# Minibinder review: a STAS/SEC14 domain-containing protein

The target is a STAS/SEC14 domain-containing protein from Pseudomonadota.

Target sequence: MISITKPAPNRIDMEFKGESIDEETMRSAIEQLIELAKDIEHGRLLYRLHHFPWPSLAAVGVKLGHLPELFKMLGRFDRCAVLSDESWLRTASDIEGALIPGLEIKGFRLDEAAEAETWLASED

Starting minibinder: SAKKLKKKVRKAGKKIHKLIIKDIKKQKKDNDDGNEEKLEIYDELIDLHDKIDEVFNELLDADDNLTEKEIIEIYLIYLLLNGFPF

Structure prediction before any mutation:
Amino acid sequence: MISITKPAPNRIDMEFKGESIDEETMRSAIEQLIELAKDIEHGRLLYRLHHFPWPSLAAVGVKLGHLPELFKMLGRFDRCAVLSDESWLRTASDIEGALIPGLEIKGFRLDEAAEAETWLASED
Amino acid sequence: SAKKLKKKVRKAGKKIHKLIIKDIKKQKKDNDDGNEEKLEIYDELIDLHDKIDEVFNELLDADDNLTEKEIIEIYLIYLLLNGFPF
Repeated sequence: MISITKPAPNRIDMEFKGESIDEETMRSAIEQLIELAKDIEHGRLLYRLHHFPWPSLAAVGVKLGHLPELFKMLGRFDRCAVLSDESWLRTASDIEGALIPGLEIKGFRLDEAAEAETWLASED
Repeated sequence: SAKKLKKKVRKAGKKIHKLIIKDIKKQKKDNDDGNEEKLEIYDELIDLHDKIDEVFNELLDADDNLTEKEIIEIYLIYLLLNGFPF
């Protein structure tokens, strides 16, 4: 189950609780995210990721069909906080964000929400 | 430089791929209830992510004159396909 909300004009919150993502769930999530983010500039994303939801092959195909929209959506955000108690997800998040100009990605533990909020609010 | 960035992106991709495969193998082990069809789904995921990594490196190697922008675009495609947090 994936939840996507927009609690503020430049803020998107996502949460995933589940074991996998099928085609229908992936399509719904991508379409929701693109719509909610369409007018955002300098956005902040908070993603609570309890376990990594390995996608079906069909779900990967949905991402391929939405690549232009997803590229545009990524450009709307300056920072993404990934909150997870799985250390590999935090490590991967830090590695991913290190090389992307204009987008920082940083991993936090689930109990570090206050730290993540502070980091998301900063403009450095 | 583009050459320096390509080296960094390839190194990051290698680290990410290793973490992904390790987690899929761990989930396969943790969910082993003897159902062979269910376990084959994890093997298919491993094959998928090995192929994504192969295509990623092939794209980086396809043109010695890739710009920094093109290298970042290849990297973003790789991240999106590997379950990037979005």

Every structure and binding outcome here is predicted, and none is measured.

## The binder's tail and the target's Phe71 and Ile95

The first mutant is I24F+I77F+P85N. Binder Ile24 rests on target Trp54, Ile77 grazes Phe71, and Pro85 lies against Tyr47. The prediction: a much worse binder, so the start remains the parent sequence. Both phenylalanines reach more target surface, but Asn85 leaves Tyr47, and binder Asp23 loses its hydrogen bond to Trp54. Added bulk or a looser tail could be responsible.

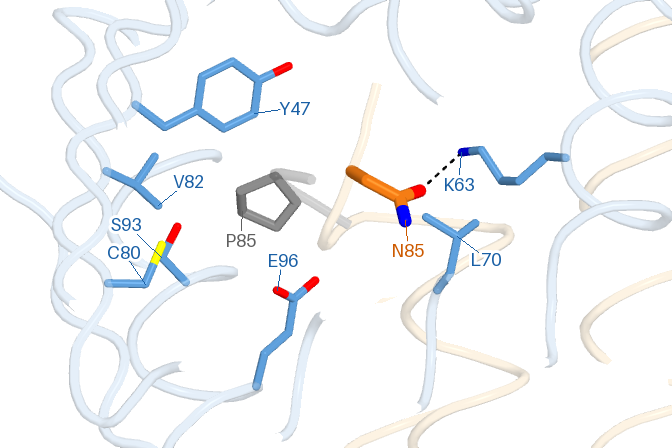
P85N near target Tyr47 and Lys63, with the old side chain gray, the new one orange and target residues blue. In every panel, a dashed line is a polar contact in that particular model; only those that persist from model to model count as bonds in the text.

E73D shortens a binder glutamate that lies against target Phe71. With this swap, engagement will likely be enhanced, and it enters the parent sequence. Asp73 still meets Phe71, and binder Gln27 gains a hydrogen bond to the target's Phe52 backbone while other contacts lapse. The local contacts do not explain the gain.

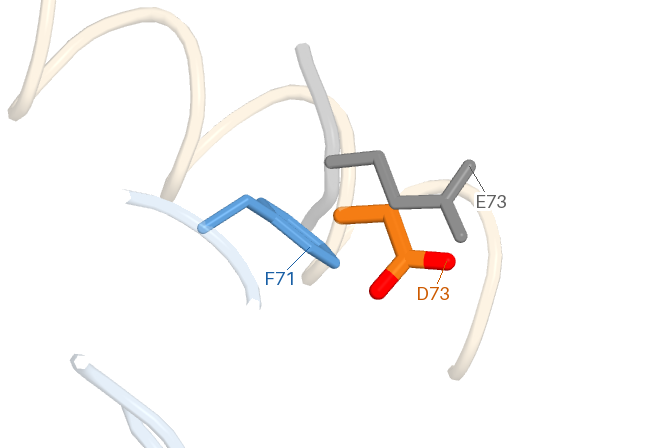
E73D beside target Phe71.

I16V+D73W alters binder Ile16, which touches target Ile95 and Glu96, and Asp73, on Phe71. This variant is dropped, with far weaker predicted binding. Val16 no longer reaches Glu96, and Trp73 only brushes Phe71. The large indole may fit poorly, though neither swap is tried alone.

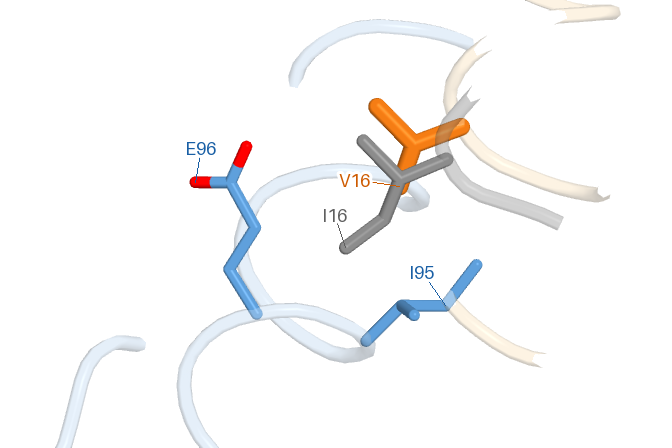
I16V beside target Ile95 and Glu96.

In A12K+K15E+K38R, binder Ala12 starts out skimming target Ile95 and Leu99, Lys15 leans on Ile95, and Lys38 grazes Glu19. The effect on binding: probable severe impairment, and the parent sequence stays. Lys12 settles on Ile95 and Leu99, Glu15 keeps Ile95, and Arg38 finds no stable partner. Reversing the charge at 15, near an acidic stretch of the target, is one plausible cause.

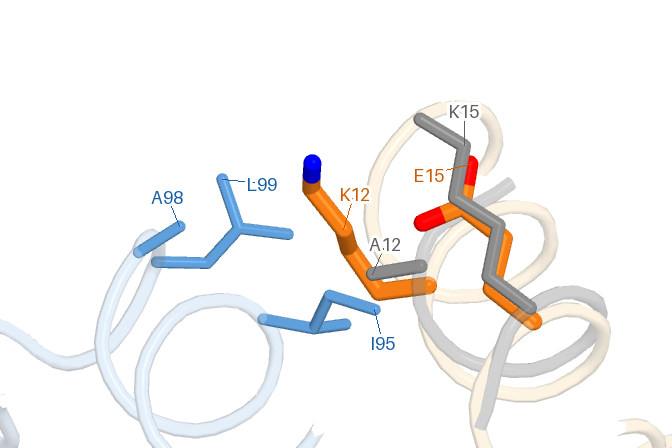
A12K and K15E with target Ile95, Ala98 and Leu99.

## The target's Trp54 and its Lys63–Leu74 stretch

L45N+L79I changes binder Leu45, on target Trp54, and Leu79, on Glu96. The pair makes the modelled binder stickier, and both swaps carry forward. Asn45 keeps Trp54 and adds a hydrogen bond to the target's Pro55 backbone. Ile79 stays on Glu96, and binder Leu81 gains a backbone hydrogen bond to Lys63. Either swap could account for the improvement.

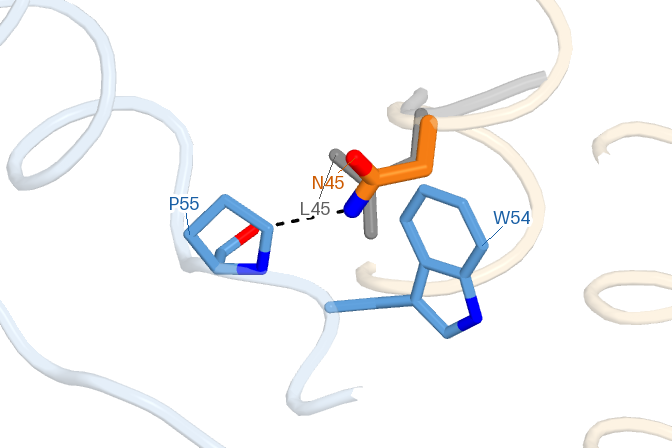
L45N with target Trp54 and Pro55.

Next comes I20L+L80M+L81M. Binder Ile20 touches target Trp54, Leu80 nestles among Leu67, Leu70, Phe71 and Leu74, and Leu81 touches Leu67. Both leucines hydrogen-bond to target Lys63 through their backbones. The result: a worse predicted binder, which is set aside. Leu20 adds Trp88 and Met80 keeps its predecessor's partners, but Met81 loses the Lys63 bond while reaching Leu64. Flexible methionines may anchor this helix end less firmly.

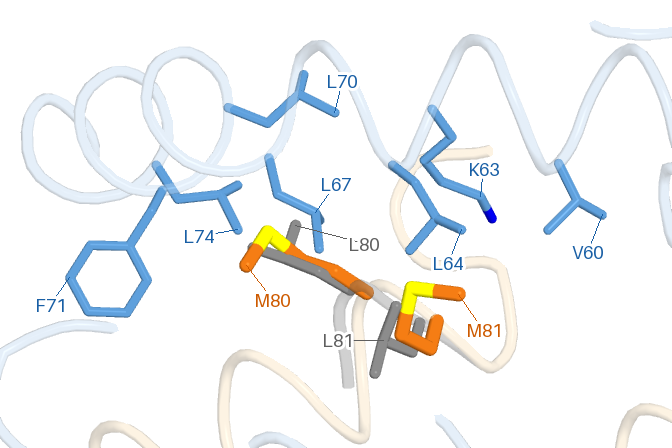
L80M and L81M among target Lys63, Leu64, Leu67, Leu70, Phe71 and Leu74.

D23E+I52Y+L76K spans all three binder helices. Asp23 hydrogen-bonds to target Trp54 and Trp88, Ile52 has no lasting partner, and Leu76 touches Phe71 and Ile100. If the binder takes on these swaps, engagement is expected to improve, so this becomes the parent sequence. Glu23 gives up both bonds, but binder Gln27 now bonds to Trp54 and binder Tyr42 rests against it. Tyr52 skims target Val60, while Lys76 adds Leu74, presumably using its long hydrocarbon stem. No single swap can take the credit.

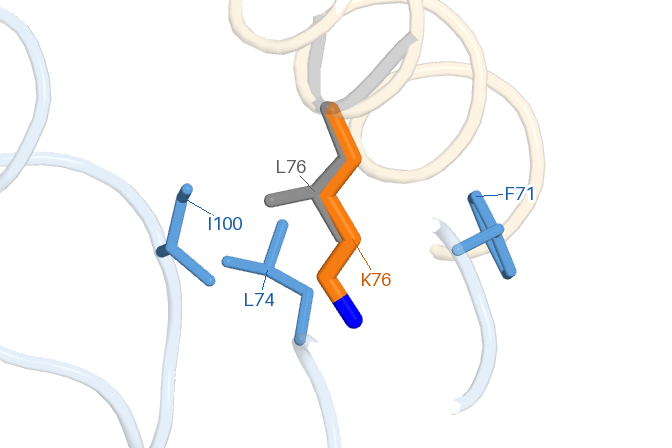
L76K with target Phe71, Leu74 and Ile100.

## The target's Ile95–Pro101 edge and Trp54 rim

A12K+I72E+Y75F involves binder Ala12, lightly touching target Ile95 and Leu99, and Ile72, on Pro101. Binder Tyr75 covers Glu96, Leu99 and Ile100 and hydrogen-bonds to the Ile95 backbone. The variant shows no real gain or loss in predicted binding and is not adopted. Glu72 keeps Pro101, and Phe75 keeps the packing without the bond, so the hydroxyl appears dispensable. Lys12 again lies on Ile95 and Leu99, and its tolerance here shifts suspicion for the earlier loss toward K15E or K38R.

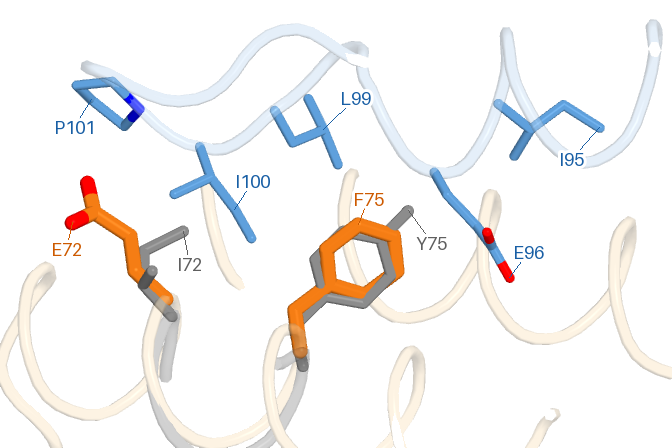
Y75F and I72E along target Ile95, Glu96, Leu99, Ile100 and Pro101.

I24L+N45K replaces binder residues that both touch target Trp54, with Asn45 also bonded to the Pro55 backbone. For binding it is a probable wash, leaving the parent sequence in place. Both newcomers stay on Trp54, and Lys45 also bonds to Pro55, suggesting that this rim accepts varied side chains.

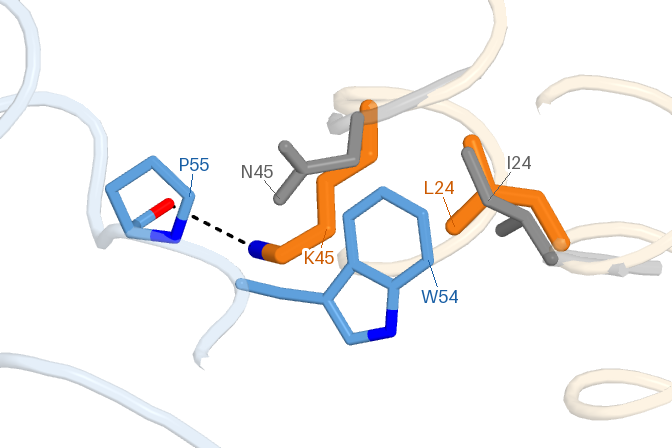
N45K and I24L with target Trp54 and Pro55.

I16E+E44N+Y75V changes binder Ile16, on target Ile95 and Glu96; Glu44, on Leu57; and Tyr75, spanning Ile95 to Ile100. It leaves the modelled binder about as sticky as before and is not kept. Glu16 holds its contacts despite the like charge of Glu96, and Asn44 stays on Leu57. Val75 retains only Leu99 and Ile100, so even the ring seems optional. Tolerance at 16 also makes Trp73 the likelier problem in I16V+D73W.

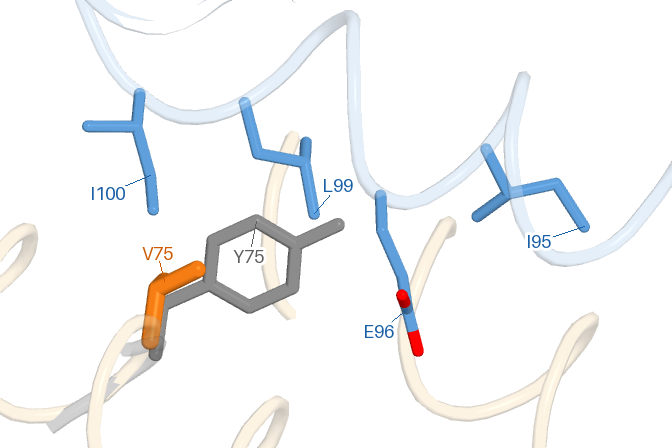
Y75V with target Ile95, Glu96, Leu99 and Ile100.

## Polar binder residues against the target's aromatic rings

E23Q neutralizes binder Glu23, which lies on target Trp88 close to the like-charged Glu86. The prediction: essentially no change in binding, so Glu23 stays. Gln23 keeps Trp88 and removes the charge pairing, implying that any repulsion costs little.

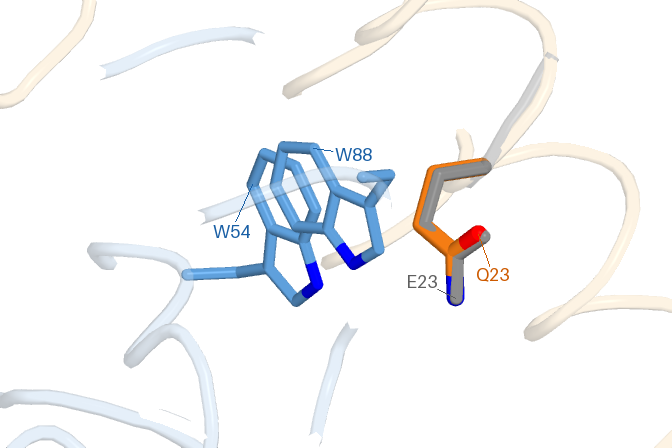
E23Q with target Trp54 and Trp88.

N45L restores leucine where binder Asn45 touches target Trp54 and bonds to Pro55. Engagement will likely be preserved, and the parent sequence retains asparagine. Leu45 keeps Trp54 but loses the hydrogen bond, and binder contacts with Leu57 fade. That bond evidently matters little here. L79I may have driven the earlier gain, although the surrounding sequence has since changed.

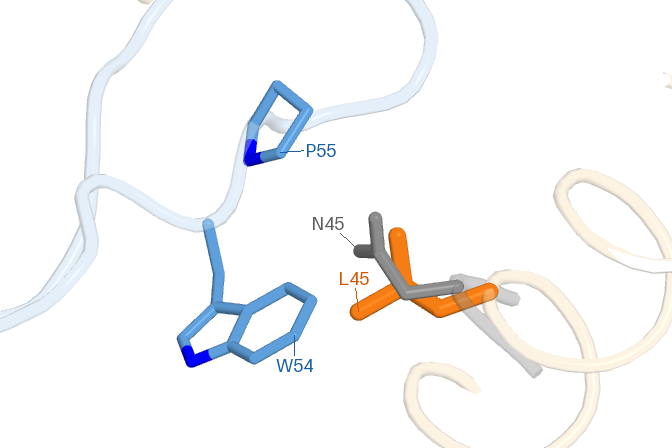
N45L with target Trp54 and Pro55.

D73E returns binder Asp73, on target Phe71, to glutamate. This variant brings neither gain nor loss in computed binding, so Asp73 remains. Glu73 meets the same ring. Aspartate's earlier advantage therefore seems to depend on context, perhaps on neighbors 76 and 79, both since replaced.

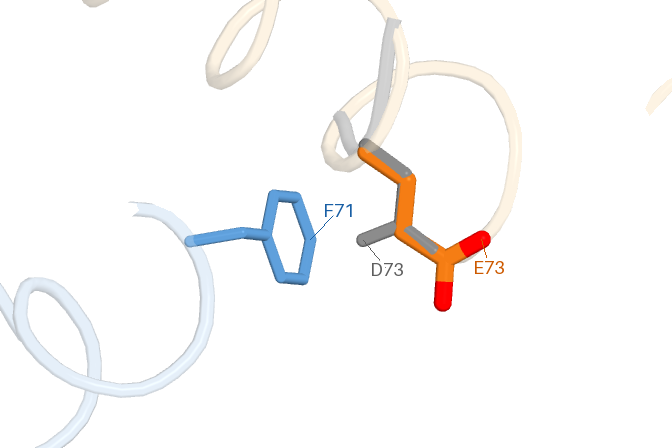
D73E beside target Phe71.

## The binder's C-terminal region and first helix

In H49L+L80Y+L81Q, binder His49 initially grazes target Trp54, Leu80 sits in the hydrophobic patch around Phe71, and Leu81 bonds through its backbone to Lys63. The effect on binding: probable impairment, and the mutant is discarded. Leu49 still only skims Trp54. Tyr80 gains a bond to the target's Leu70 backbone but loses Phe71, and Gln81 loses the Lys63 bond. As with the methionines, disturbing this leucine pair may loosen the helix end.

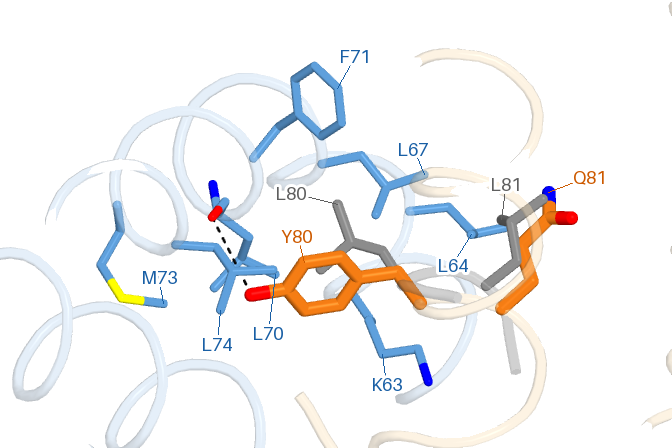
L80Y and L81Q among target Lys63, Leu64, Leu67, Leu70, Phe71, Met73 and Leu74.

E23Y+L80R+F86M replaces binder Glu23, on target Trp88; Leu80, in its hydrophobic patch; and Phe86, surrounded by target Ile2, Met14, Met26, Ala29, Ile30 and Leu33. It makes the modelled binder far less sticky and is rejected. The binder cannot be placed with confidence, so new contacts cannot be read. Putting a charge among nonpolar residues and removing the terminal ring are both plausible causes.

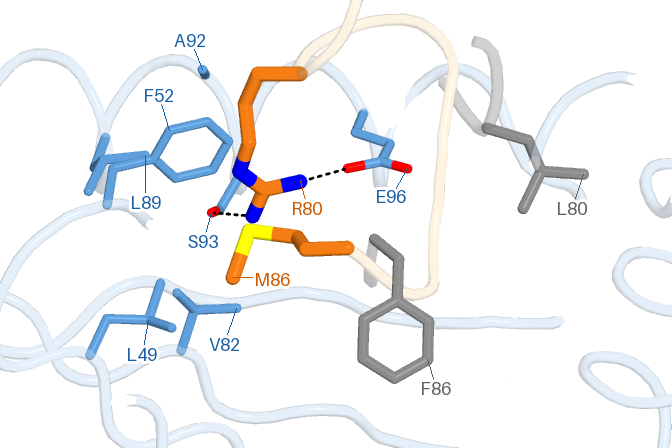
F86M and L80R, with target residues including Leu49, Phe52, Val82, Leu89 and Glu96.

L19F enlarges binder Leu19, which sits against target Thr91 and Ala92. The prediction: a much worse binder, so leucine stays. Phe19 instead meets target Leu57, and binder Tyr42 and Leu80 lose Trp54 and Leu74, respectively. The ring probably cannot fit leucine's space and forces a different pose.

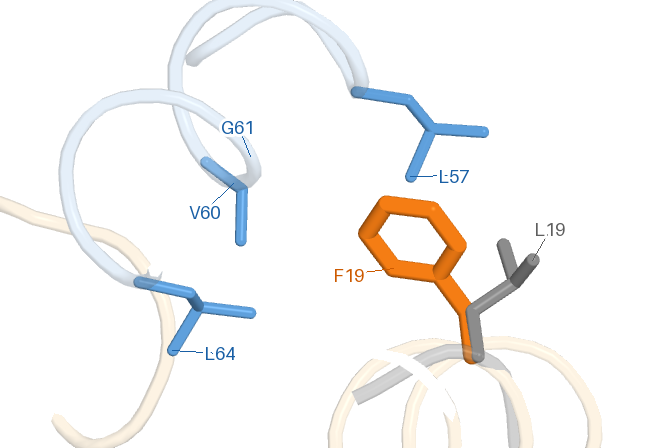
L19F near target Leu57, Val60, Gly61 and Leu64, with the old binder overlaid on the new pose.

## What the target wants

The best design carries D23E+L45N+I52Y+E73D+L76K+L79I. It is predicted to bind far better than the start, with a confidently modelled interface.

Final minibinder: SAKKLKKKVRKAGKKIHKLIIKEIKKQKKDNDDGNEEKLEIYDENIDLHDKYDEVFNELLDADDNLTEKEIIDIYKIYILLNGFPF

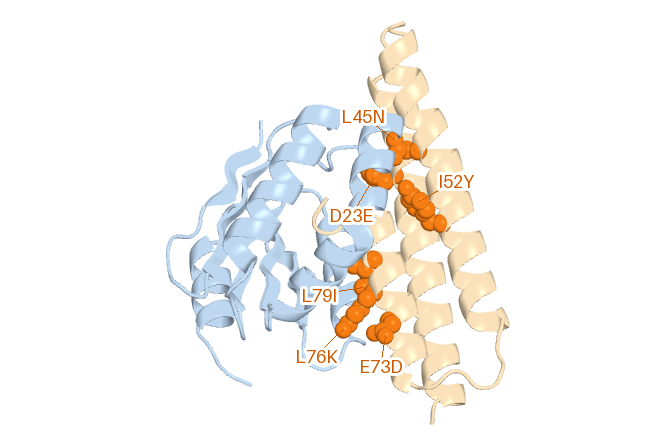
The final complex, with the target pale blue, the binder pale orange and side chains that differ from the start as orange spheres.

The predictions favor a hydrophobic C-terminal anchor. Binder Leu80 occupies the target's Leu67–Leu74 patch, the backbones of Leu80 and Leu81 bond to Lys63, Pro85 meets Tyr47, and Phe86 sits among nonpolar residues. Every mutant altering these positions fares worse in the models, though always with other swaps present. Phe84, never varied, adds packing on target Val82 and Ile105.

Elsewhere, the predictions favor leucine at binder 19, the clearest single-position preference, and support keeping Lys76 by target Phe71 and Ile79 on Glu96. Target Trp54 is held by aliphatic residues at binder 20 and 24, together with Gln27 and Tyr42. Binder 23 accepts glutamate or glutamine, 73 takes either acid, and 16, 45, 72 and 75 look permissive.

The models argue against phenylalanine at binder 19 and, less directly, against tryptophan at 73, an acid at 15, and replacing the leucines at 80 and 81. Extra contacts or hydrogen bonds alone do not reliably improve predicted binding.